# Side-chain changes in a minibinder against a HIT domain-containing protein

The target is a HIT domain-containing protein from Devosiaceae. Its site comprises the C-terminal helix, part of another helix, and nearby strands and loops.

Target sequence: MSAPADTVVGQRVALAREGRNPWLVARVSSGWVVMSDKQVVPGQLILLADPVVTTLNDLGPRERISFLTDMVLIGDALLAVTGCLRVNYDILGNTDPALHAHIVPRYVSETEERRVMPIWLYDWSTAELFSEDIHGELRRALGVEIARLTLAQAAE

Starting 64-residue minibinder: PKFSLKEALKEVLEFMIEILDNGPDEDDIDLAMDFLEFFKRDNIDFFENEDFAEIFDDLEDKIA

The predicted pose of the binder on its target:
């Protein structure tokens, strides 16, 4: 089993710490929010755990609450910014074995057939690659809304 | 659609001012510093004009 730091997640966290992650959306308490490399649906996000650990269950109880709460906060940002119908949350790790969560907006505009599928069943070979020219306004808007929600929570 | 980037940023700045004006602890100040650094990096070109540059400077002074 690869050490968590040697995974794609670990490499992307290292880039975020250095201010050099081109997908970066926001910092949250439990890690880093990034745009997915492929935008199968627009606004597809990933929460990368920092510190980098193998699985959700490697976190202590307090850190688990922090990670799960951050997932929901990010989902709230997606709802506000994109107007999506709902958010899908997936914590997997079979291919990239370090803790990360996929946070995926689902839209009324998806075809009827697709709306009942997890995005993992979509055709990823035709997915639009993230680029600042196409997705940058969305990336920045999500970053501001995540910050707003974080600060609103702190101010109560 | 109701989302406005400008309005959301305004609320971010208002929340930061509120936190900093109401007896901030060290964690509050660290949070504000992190958000200011993050927003300036991503939004410097959009918000360099007089409307936001002065507010950013004021917030940096409150953190100092």
């Amino acid at each position: 089993m690869s050490a968590p730091a040697d995974t794609v997640v670990g490499q992307r966290v290292a880039l975020a710490r250095e201010g050099r992650n081109p997908w970066l959306v926001a910092r949250v308490s439990s890690g880093w929010v990034v745009m997915s490399d492929k935008q199968v649906v627009p606004g597809q996000l990933i929460l990368l755990a920092d510190p980098v650990v193998t699985t959700l269950n490697d976190l202590g109880p307090r850190e688990r609450i922090s990670f799960l709460t951050d997932m929901v906060l990010i989902g709230d940002a997606l709802l506000a910014v994109t107007g999506c119908l709902r958010v899908n949350y997936d914590i997997l790790g079979n291919t990239d074995p370090a803790l990360h969560a996929h946070i995926v907006p689902r839209y009324v505009s998806e075809t009827e057939e697709r709306r009942v599928m997890p995005i993992w069943l979509y055709d990823w070979s035709t997915a639009e690659l993230f680029s600042e020219d196409i997705h940058g306004e969305l990336r920045r808007a999500l970053g501001v809304e995540i910050a707003r929600l974080t600060l609103a929570q702190a101010a109560e | 659609p109701k989302f406005s980037l400008k309005e959301a940023l305004k609320e971010v700045l208002e929340f930061m001012i509120e936190i900093l004006d109401n007896g901030p602890d060290e964690d509050d100040i660290d949070l504000a510093m992190d958000f200011l650094e993050f927003f300036k990096r991503d939004n410097i070109d959009f918000f360099e004009n007089e409307d936001f540059a002065e507010i950013f400077d004021d917030l940096e002074d409150k953190i100092a």

All structures here are modeled, and every effect on binding is a prediction drawn from them, not a measurement. Each design changes the binder and is compared with the baseline, the best design so far. Residues belong to the binder unless labeled as the target's.

## The first helix and the binder's loops

Design 1 combines p.Phe15Leu in the first helix with p.Asn43Gln in a loop. The starting binder cannot be placed reliably, so the old contacts are unknown. In this variant, predicted recognition of the target is far better, and it becomes the baseline. Leu15 rests against target Leu151 and Ala152, and Gln43 against target Val144. Both may help seat the binder along the C-terminal helix, but their contributions cannot be separated.

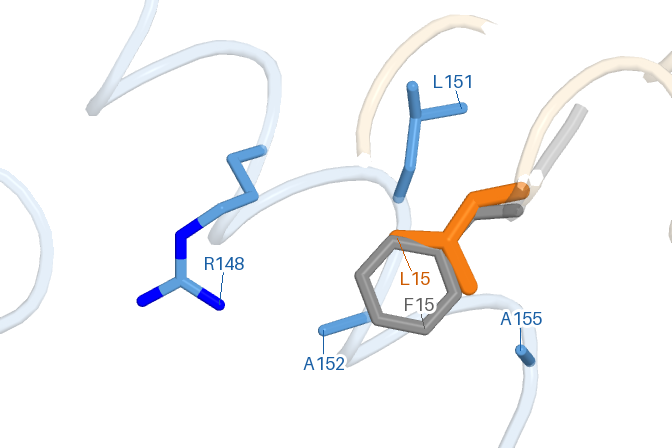
The p.Phe15Leu change beside target Arg148, Leu151, Ala152 and Ala155, with the old side chain gray, the new one orange and target residues blue. Each close-up shows one of several predicted models, with close polar atoms joined by dashes; a bond that most other predictions lack is treated as absent in the text.

Design 2 pairs p.Pro1Phe with p.Leu15Ile. Pro1, in the N-terminal loop, has no stable contact, while Leu15 meets target Leu151 and Ala152. The pair is predicted to be strongly unfavorable for binding and is dropped. Phe1 grazes target Ala80, and Ile15 retains only target Leu151. Either change could be responsible.

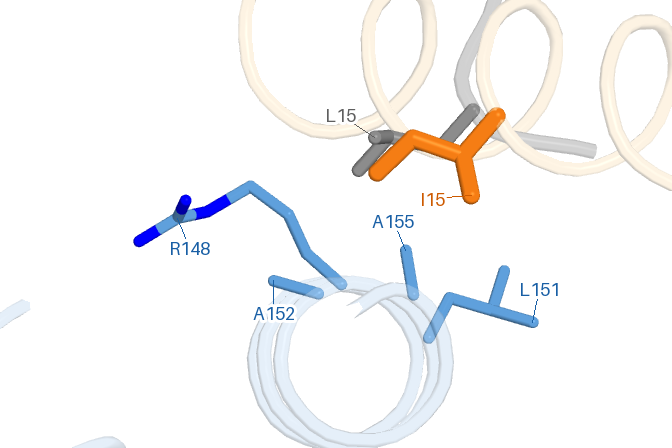
The p.Leu15Ile change beside target Arg148, Leu151, Ala152 and Ala155.

Design 3 combines p.Pro1Phe with p.Phe3Ile. Pro1 lacks a steady partner, whereas Phe3, in the same loop, lies against target Ala80, Val81 and Glu145. Carrying both, the binder is greatly impaired in predicted binding, and the baseline stands. The variant has no reliable placement. Losing the aromatic ring may unseat the loop, although that change is not isolated.

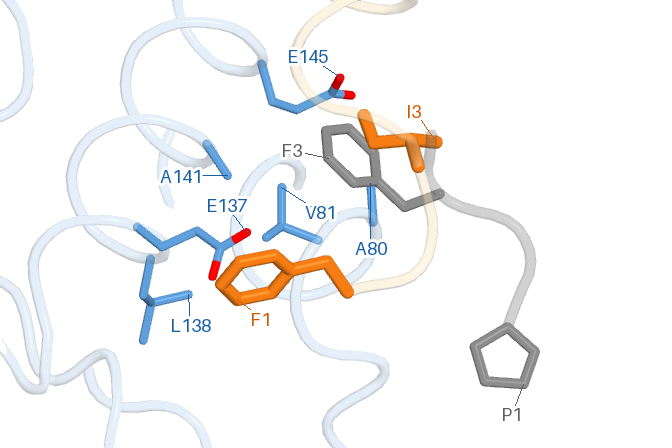
The p.Phe3Ile and p.Pro1Phe changes near target Ala80, Val81, Ala141 and Glu145.

Design 4 introduces p.Ala8Val in the first helix, where alanine lightly brushes target Val144, Glu145 and Arg148. Modeled recognition is poorer in this variant, so alanine stays. Val8 presses against target Val144 and Arg148, and contacts shift elsewhere, with Phe38 moving from target Gly143 to Leu24 and Ala26. The branched side chain may crowd a close approach between helices.

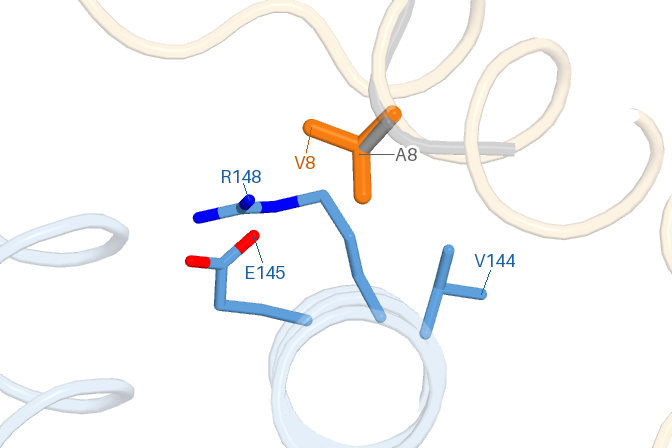
The p.Ala8Val change beside target Val144, Glu145 and Arg148.

## The two helices facing the target

Design 5 makes p.Asp28Gln and p.Ala32Ile in the second helix, where neither original residue has a lasting target contact. Together they are predicted to favor binding, and both are carried forward. Gln28 hydrogen-bonds to the backbone of target Ala154, and Ile32 just reaches target Leu151. Glutamine is longer than aspartate and can donate a hydrogen bond, which may suit exposed carbonyls at a helix end, though Ile32 could also contribute.

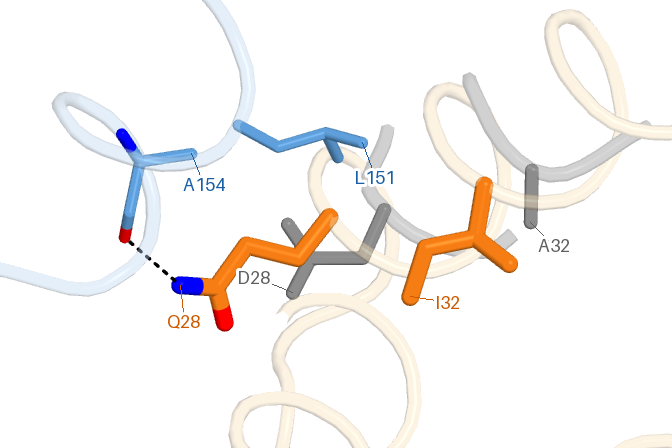
The p.Asp28Gln and p.Ala32Ile changes with target Leu151 and Ala154.

Design 6 joins p.Leu31Tyr to p.Gln43Leu. Leu31, in the second helix, sits against target Thr150 and Leu151, and Gln43 now skims target Arg140 and Val144. With these changes, the binder is expected to bind far less well than the baseline, and neither is kept. No dependable bound arrangement emerges. Tyrosine may be too bulky here, or the loop may need its polar amide.

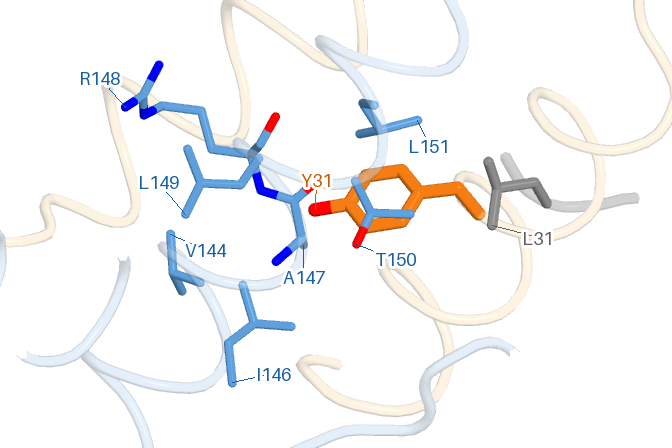
The p.Leu31Tyr change, overlaid on the earlier design's pose, near target Ala147, Thr150 and Leu151.

Design 7 carries p.Leu9Val, at a first-helix position that contacts target Val144. In this variant, computed recognition is better, and valine enters the baseline. Val9 touches the same target residue, so the contacts do not explain the gain. A shorter hydrophobic side chain may simply fit more easily.

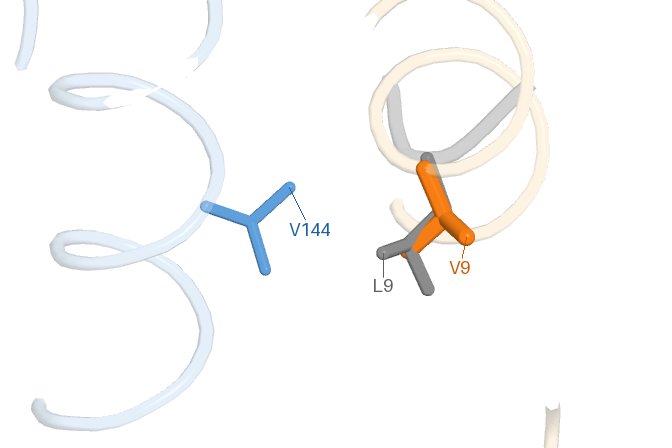
The p.Leu9Val change beside target Val144.

Design 8 combines p.Leu15Ile with p.Asp30Glu. Leu15 contacts target Leu151 and Ala152, while Asp30, in the second helix, has no steady partner. The combination is unfavorable for predicted binding and is set aside. Ile15 keeps both contacts and Glu30 gains none, but Val12 loses target Leu151 and Ile19 loses target Ala154. The first helix may sit differently, through the effect of either change.

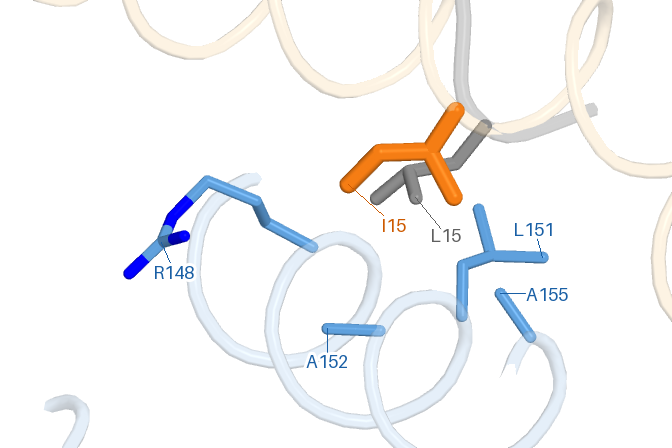
The p.Leu15Ile change with target Arg148, Leu151, Ala152 and Ala155.

Design 9 makes p.Val12Ala in the first helix and p.Phe38Ile in the second. Val12 touches target Ala147, Arg148 and Leu151, and Phe38 touches target Leu24 and Ala26. Carrying both, the binder is improved in modeled binding and becomes the baseline. Ala12 meets only target Arg148, while Ile38 keeps both partners. Asp34 and Phe35 gain target Arg27, and Gln43 hydrogen-bonds to the backbone of target Arg140, although Leu5 loses target Ala141 and Leu31 loses target Leu151. Less bulk at one or both positions may let the helices settle more favorably.

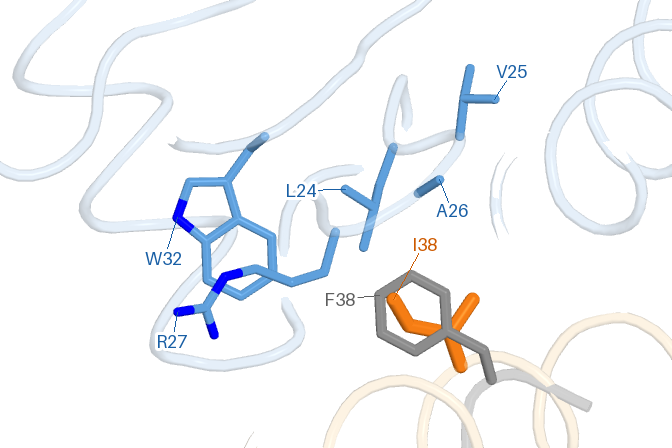
The p.Phe38Ile change near target Leu24, Val25, Ala26, Arg27 and Trp32.

Design 10 applies p.Ala8Val to this baseline, in which Ala8 still grazes target Val144, Glu145 and Arg148. Predicted recognition is far poorer in the variant, and the change is discarded. Valine again lies against target Val144 and Arg148. The closer contact probably reflects crowding where there is room for little more than a methyl group.

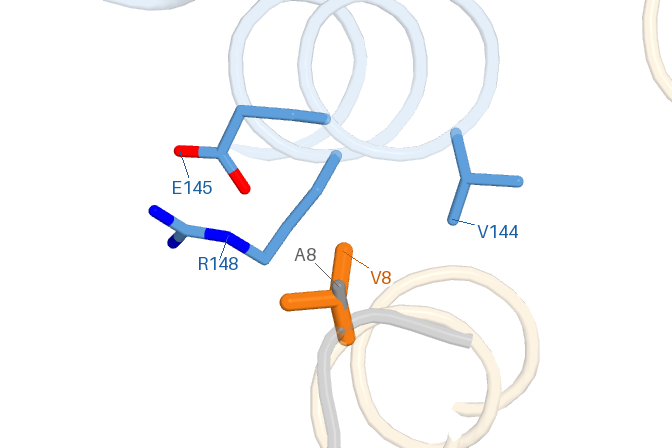
The p.Ala8Val change with target Val144, Glu145 and Arg148.

## The ends and polar edges of the interface

Design 11 pairs p.Phe3Thr with p.Gln43Asp. Phe3 covers target Val81, Ala141 and Glu145, while Gln43 bonds to the backbone of target Arg140 and touches target Val144. The pair is computed to be strongly unfavorable for binding and is not retained. Neither new residue holds a target contact. Threonine probably cannot span the patch that the ring covers, and aspartate lacks glutamine's reach and hydrogen-bond donor.

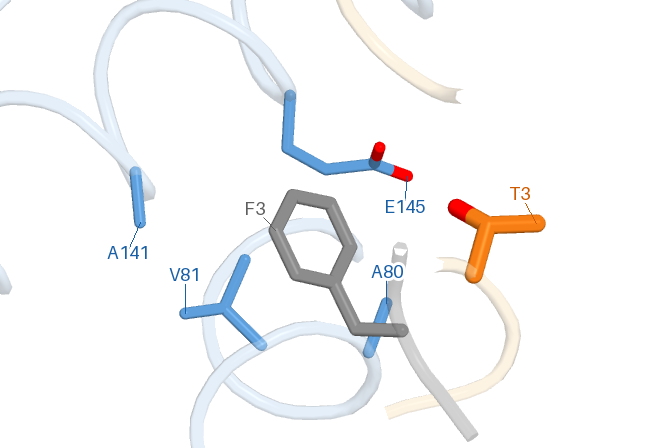
The p.Phe3Thr change near target Ala80, Val81, Ala141 and Glu145.

Design 12 combines p.Phe3Arg with p.Ile19Trp. Phe3 contacts target Val81, Ala141 and Glu145, and Ile19, in the first helix, contacts target Leu151, Ala154 and Ala155. Carrying these changes, the binder is impaired in predicted binding, and the baseline stays. Arg3 forms a salt bridge with target Glu145 but lies against the like-charged target Arg148. Trp19 meets target Leu151 and Ala154 and hydrogen-bonds to the former's backbone, while Gln28 loses its bond to the latter. Repulsion and lost contacts may outweigh the new polar interactions.

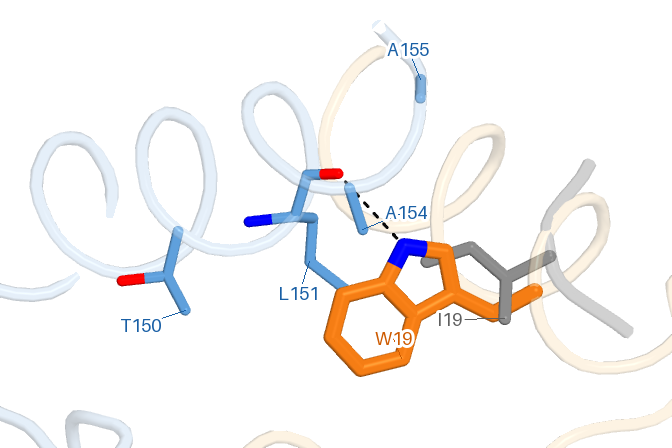
The p.Ile19Trp change beside target Thr150, Leu151, Ala154 and Ala155.

Design 13 makes p.Leu15Phe and p.Asp42Phe. Leu15 rests on target Leu151 and Ala152, while Asp42, in the second helix, forms a salt bridge with target Arg139 and touches target Arg140. In this variant, modeled recognition is poorer, and both changes are dropped. Phe15 adds target Arg148 and Phe42 adds target Val25, but the salt bridge disappears and Gln43 loses its hold on target Arg140 and Val144. Extra aromatic surface apparently does not repay those losses.

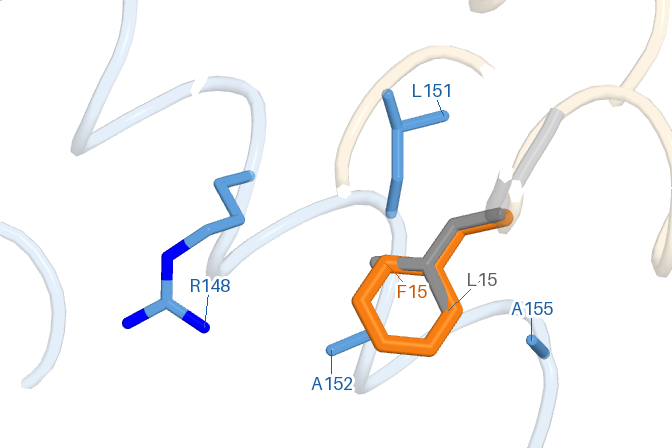
The p.Leu15Phe change beside target Arg148, Leu151, Ala152 and Ala155.

Design 14 joins p.Ile19Pro to p.Asp34Asn. Ile19 meets target Leu151, Ala154 and Ala155, and Asp34, in the second helix, forms a salt bridge with Arg27 on a target strand. The changes are expected to be highly unfavorable for binding and are not kept. Pro19 has no stable contact, Asn34 only brushes target Arg27, Gln28 loses its hydrogen bond, and Phe35 leaves target Arg27 and Thr150. Proline may distort the helix, and neutral asparagine cannot preserve the charge pair.

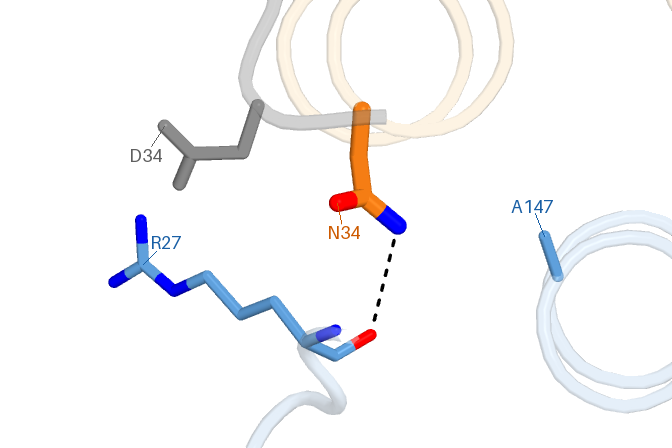
The p.Asp34Asn change with target Arg27 and Ala147.

## The first helix and the N-terminal loop

Design 15 introduces p.Leu15Ile alone, where leucine contacts target Leu151 and Ala152. Carrying it, the binder is improved in predicted binding and replaces the baseline. Ile15 keeps both partners, while Met16 loses target Leu151, Ile19 loses target Ala154 and Phe35 loses target Arg27. These contacts do not account for the improvement. The contrast with designs 2 and 8 may reflect their accompanying changes or the different baseline, which now has alanine one turn away at position 12.

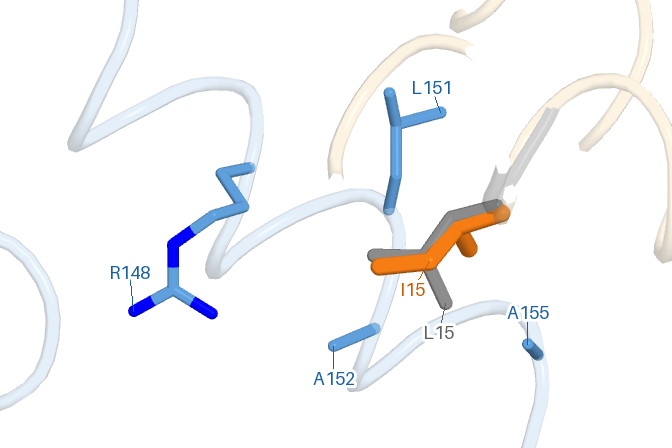
The p.Leu15Ile change near target Arg148, Leu151, Ala152 and Ala155.

Design 16 pairs p.Phe3Ile with p.Asp57Lys. Phe3 lies on target Val81 and Glu145, while Asp57, in the fourth helix, has no lasting contact. In this variant, computed recognition is far poorer, and the baseline is retained. Ile3 only grazes target Glu145, and Lys57 finds no partner. Met16 and Phe35 gain contacts, while Leu31 loses target Thr150. Loss of the ring is a plausible cause, but an effect of the charge reversal cannot be excluded.

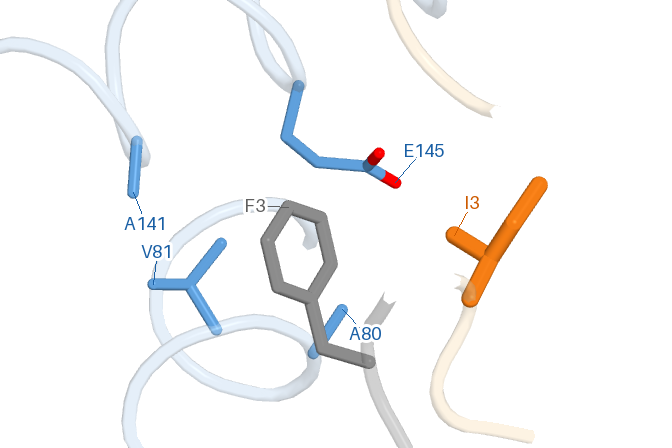
The p.Phe3Ile change near target Ala80, Val81, Ala141 and Glu145.

Design 17 combines p.Ala8Val with p.Asp45Glu. Ala8 skims target Val144, Glu145 and Arg148, and Asp45, in the third helix, has no steady contact. The combination is predicted to be unfavorable for binding and is dropped. Val8 presses on target Val144 and Arg148, and Glu45 remains unengaged. Although Phe3 gains target Ala141 and Met16 gains target Leu151, the result is consistent with crowding at position 8.

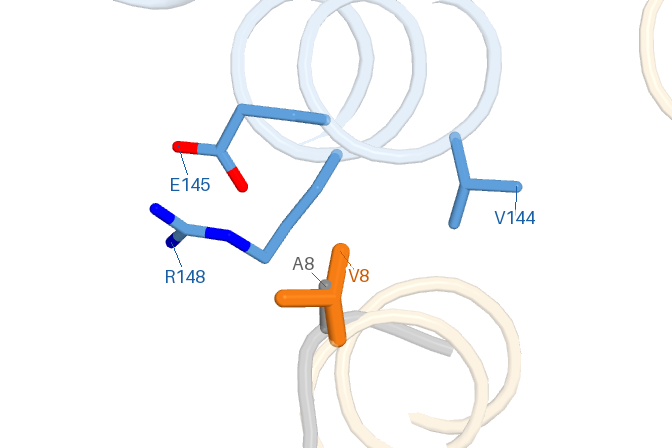
The p.Ala8Val change near target Val144, Glu145 and Arg148.

## The whole interface

Design 15 is the best overall, with a confidently modeled interface and far better predicted binding than the start. It carries p.Leu9Val, p.Val12Ala, p.Phe15Ile, p.Asp28Gln, p.Ala32Ile, p.Phe38Ile and p.Asn43Gln.

Final sequence: PKFSLKEAVKEALEIMIEILDNGPDEDQIDLIMDFLEIFKRDQIDFFENEDFAEIFDDLEDKIA

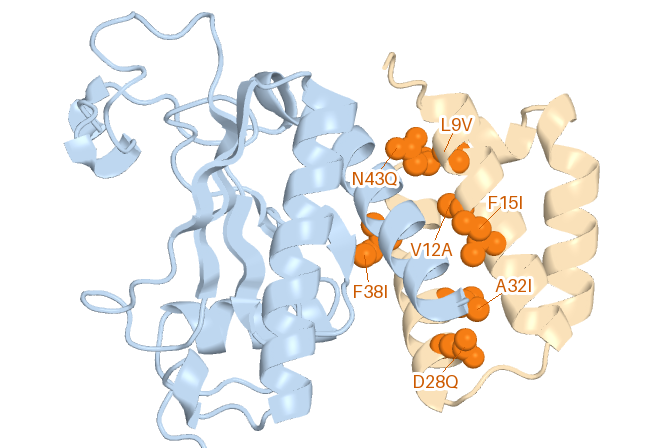
The final complex, with the target pale blue, the binder pale orange and side chains that differ from the start as orange spheres.

The predictions favor a compact hydrophobic face along the target's C-terminal helix. Leu5 and Val9 meet target Val144, Ile15 and Ile19 meet target Leu151, and alanines at 8 and 12 appear to allow a close approach. Leu31 and Phe35 cover target Thr150 and Ala147, respectively. On the flanks, the preferred designs have aromatic Phe3 against target Val81 and Glu145, and aliphatic Ile38 against target Leu24 and Ala26.

Around this face, they place acidic Glu11, Asp34 and Asp42 opposite target Arg148, Arg27 and Arg139, respectively, and glutamines at 28 and 43 within hydrogen-bonding reach of the target's backbone. The clearest thing to avoid is valine at position 8. On the evidence of paired changes only, the predictions also disfavor replacing Phe3 or Gln43, removing the charge at 34 or 42, placing large aromatics at 15, 19 or 31, and putting proline at 19.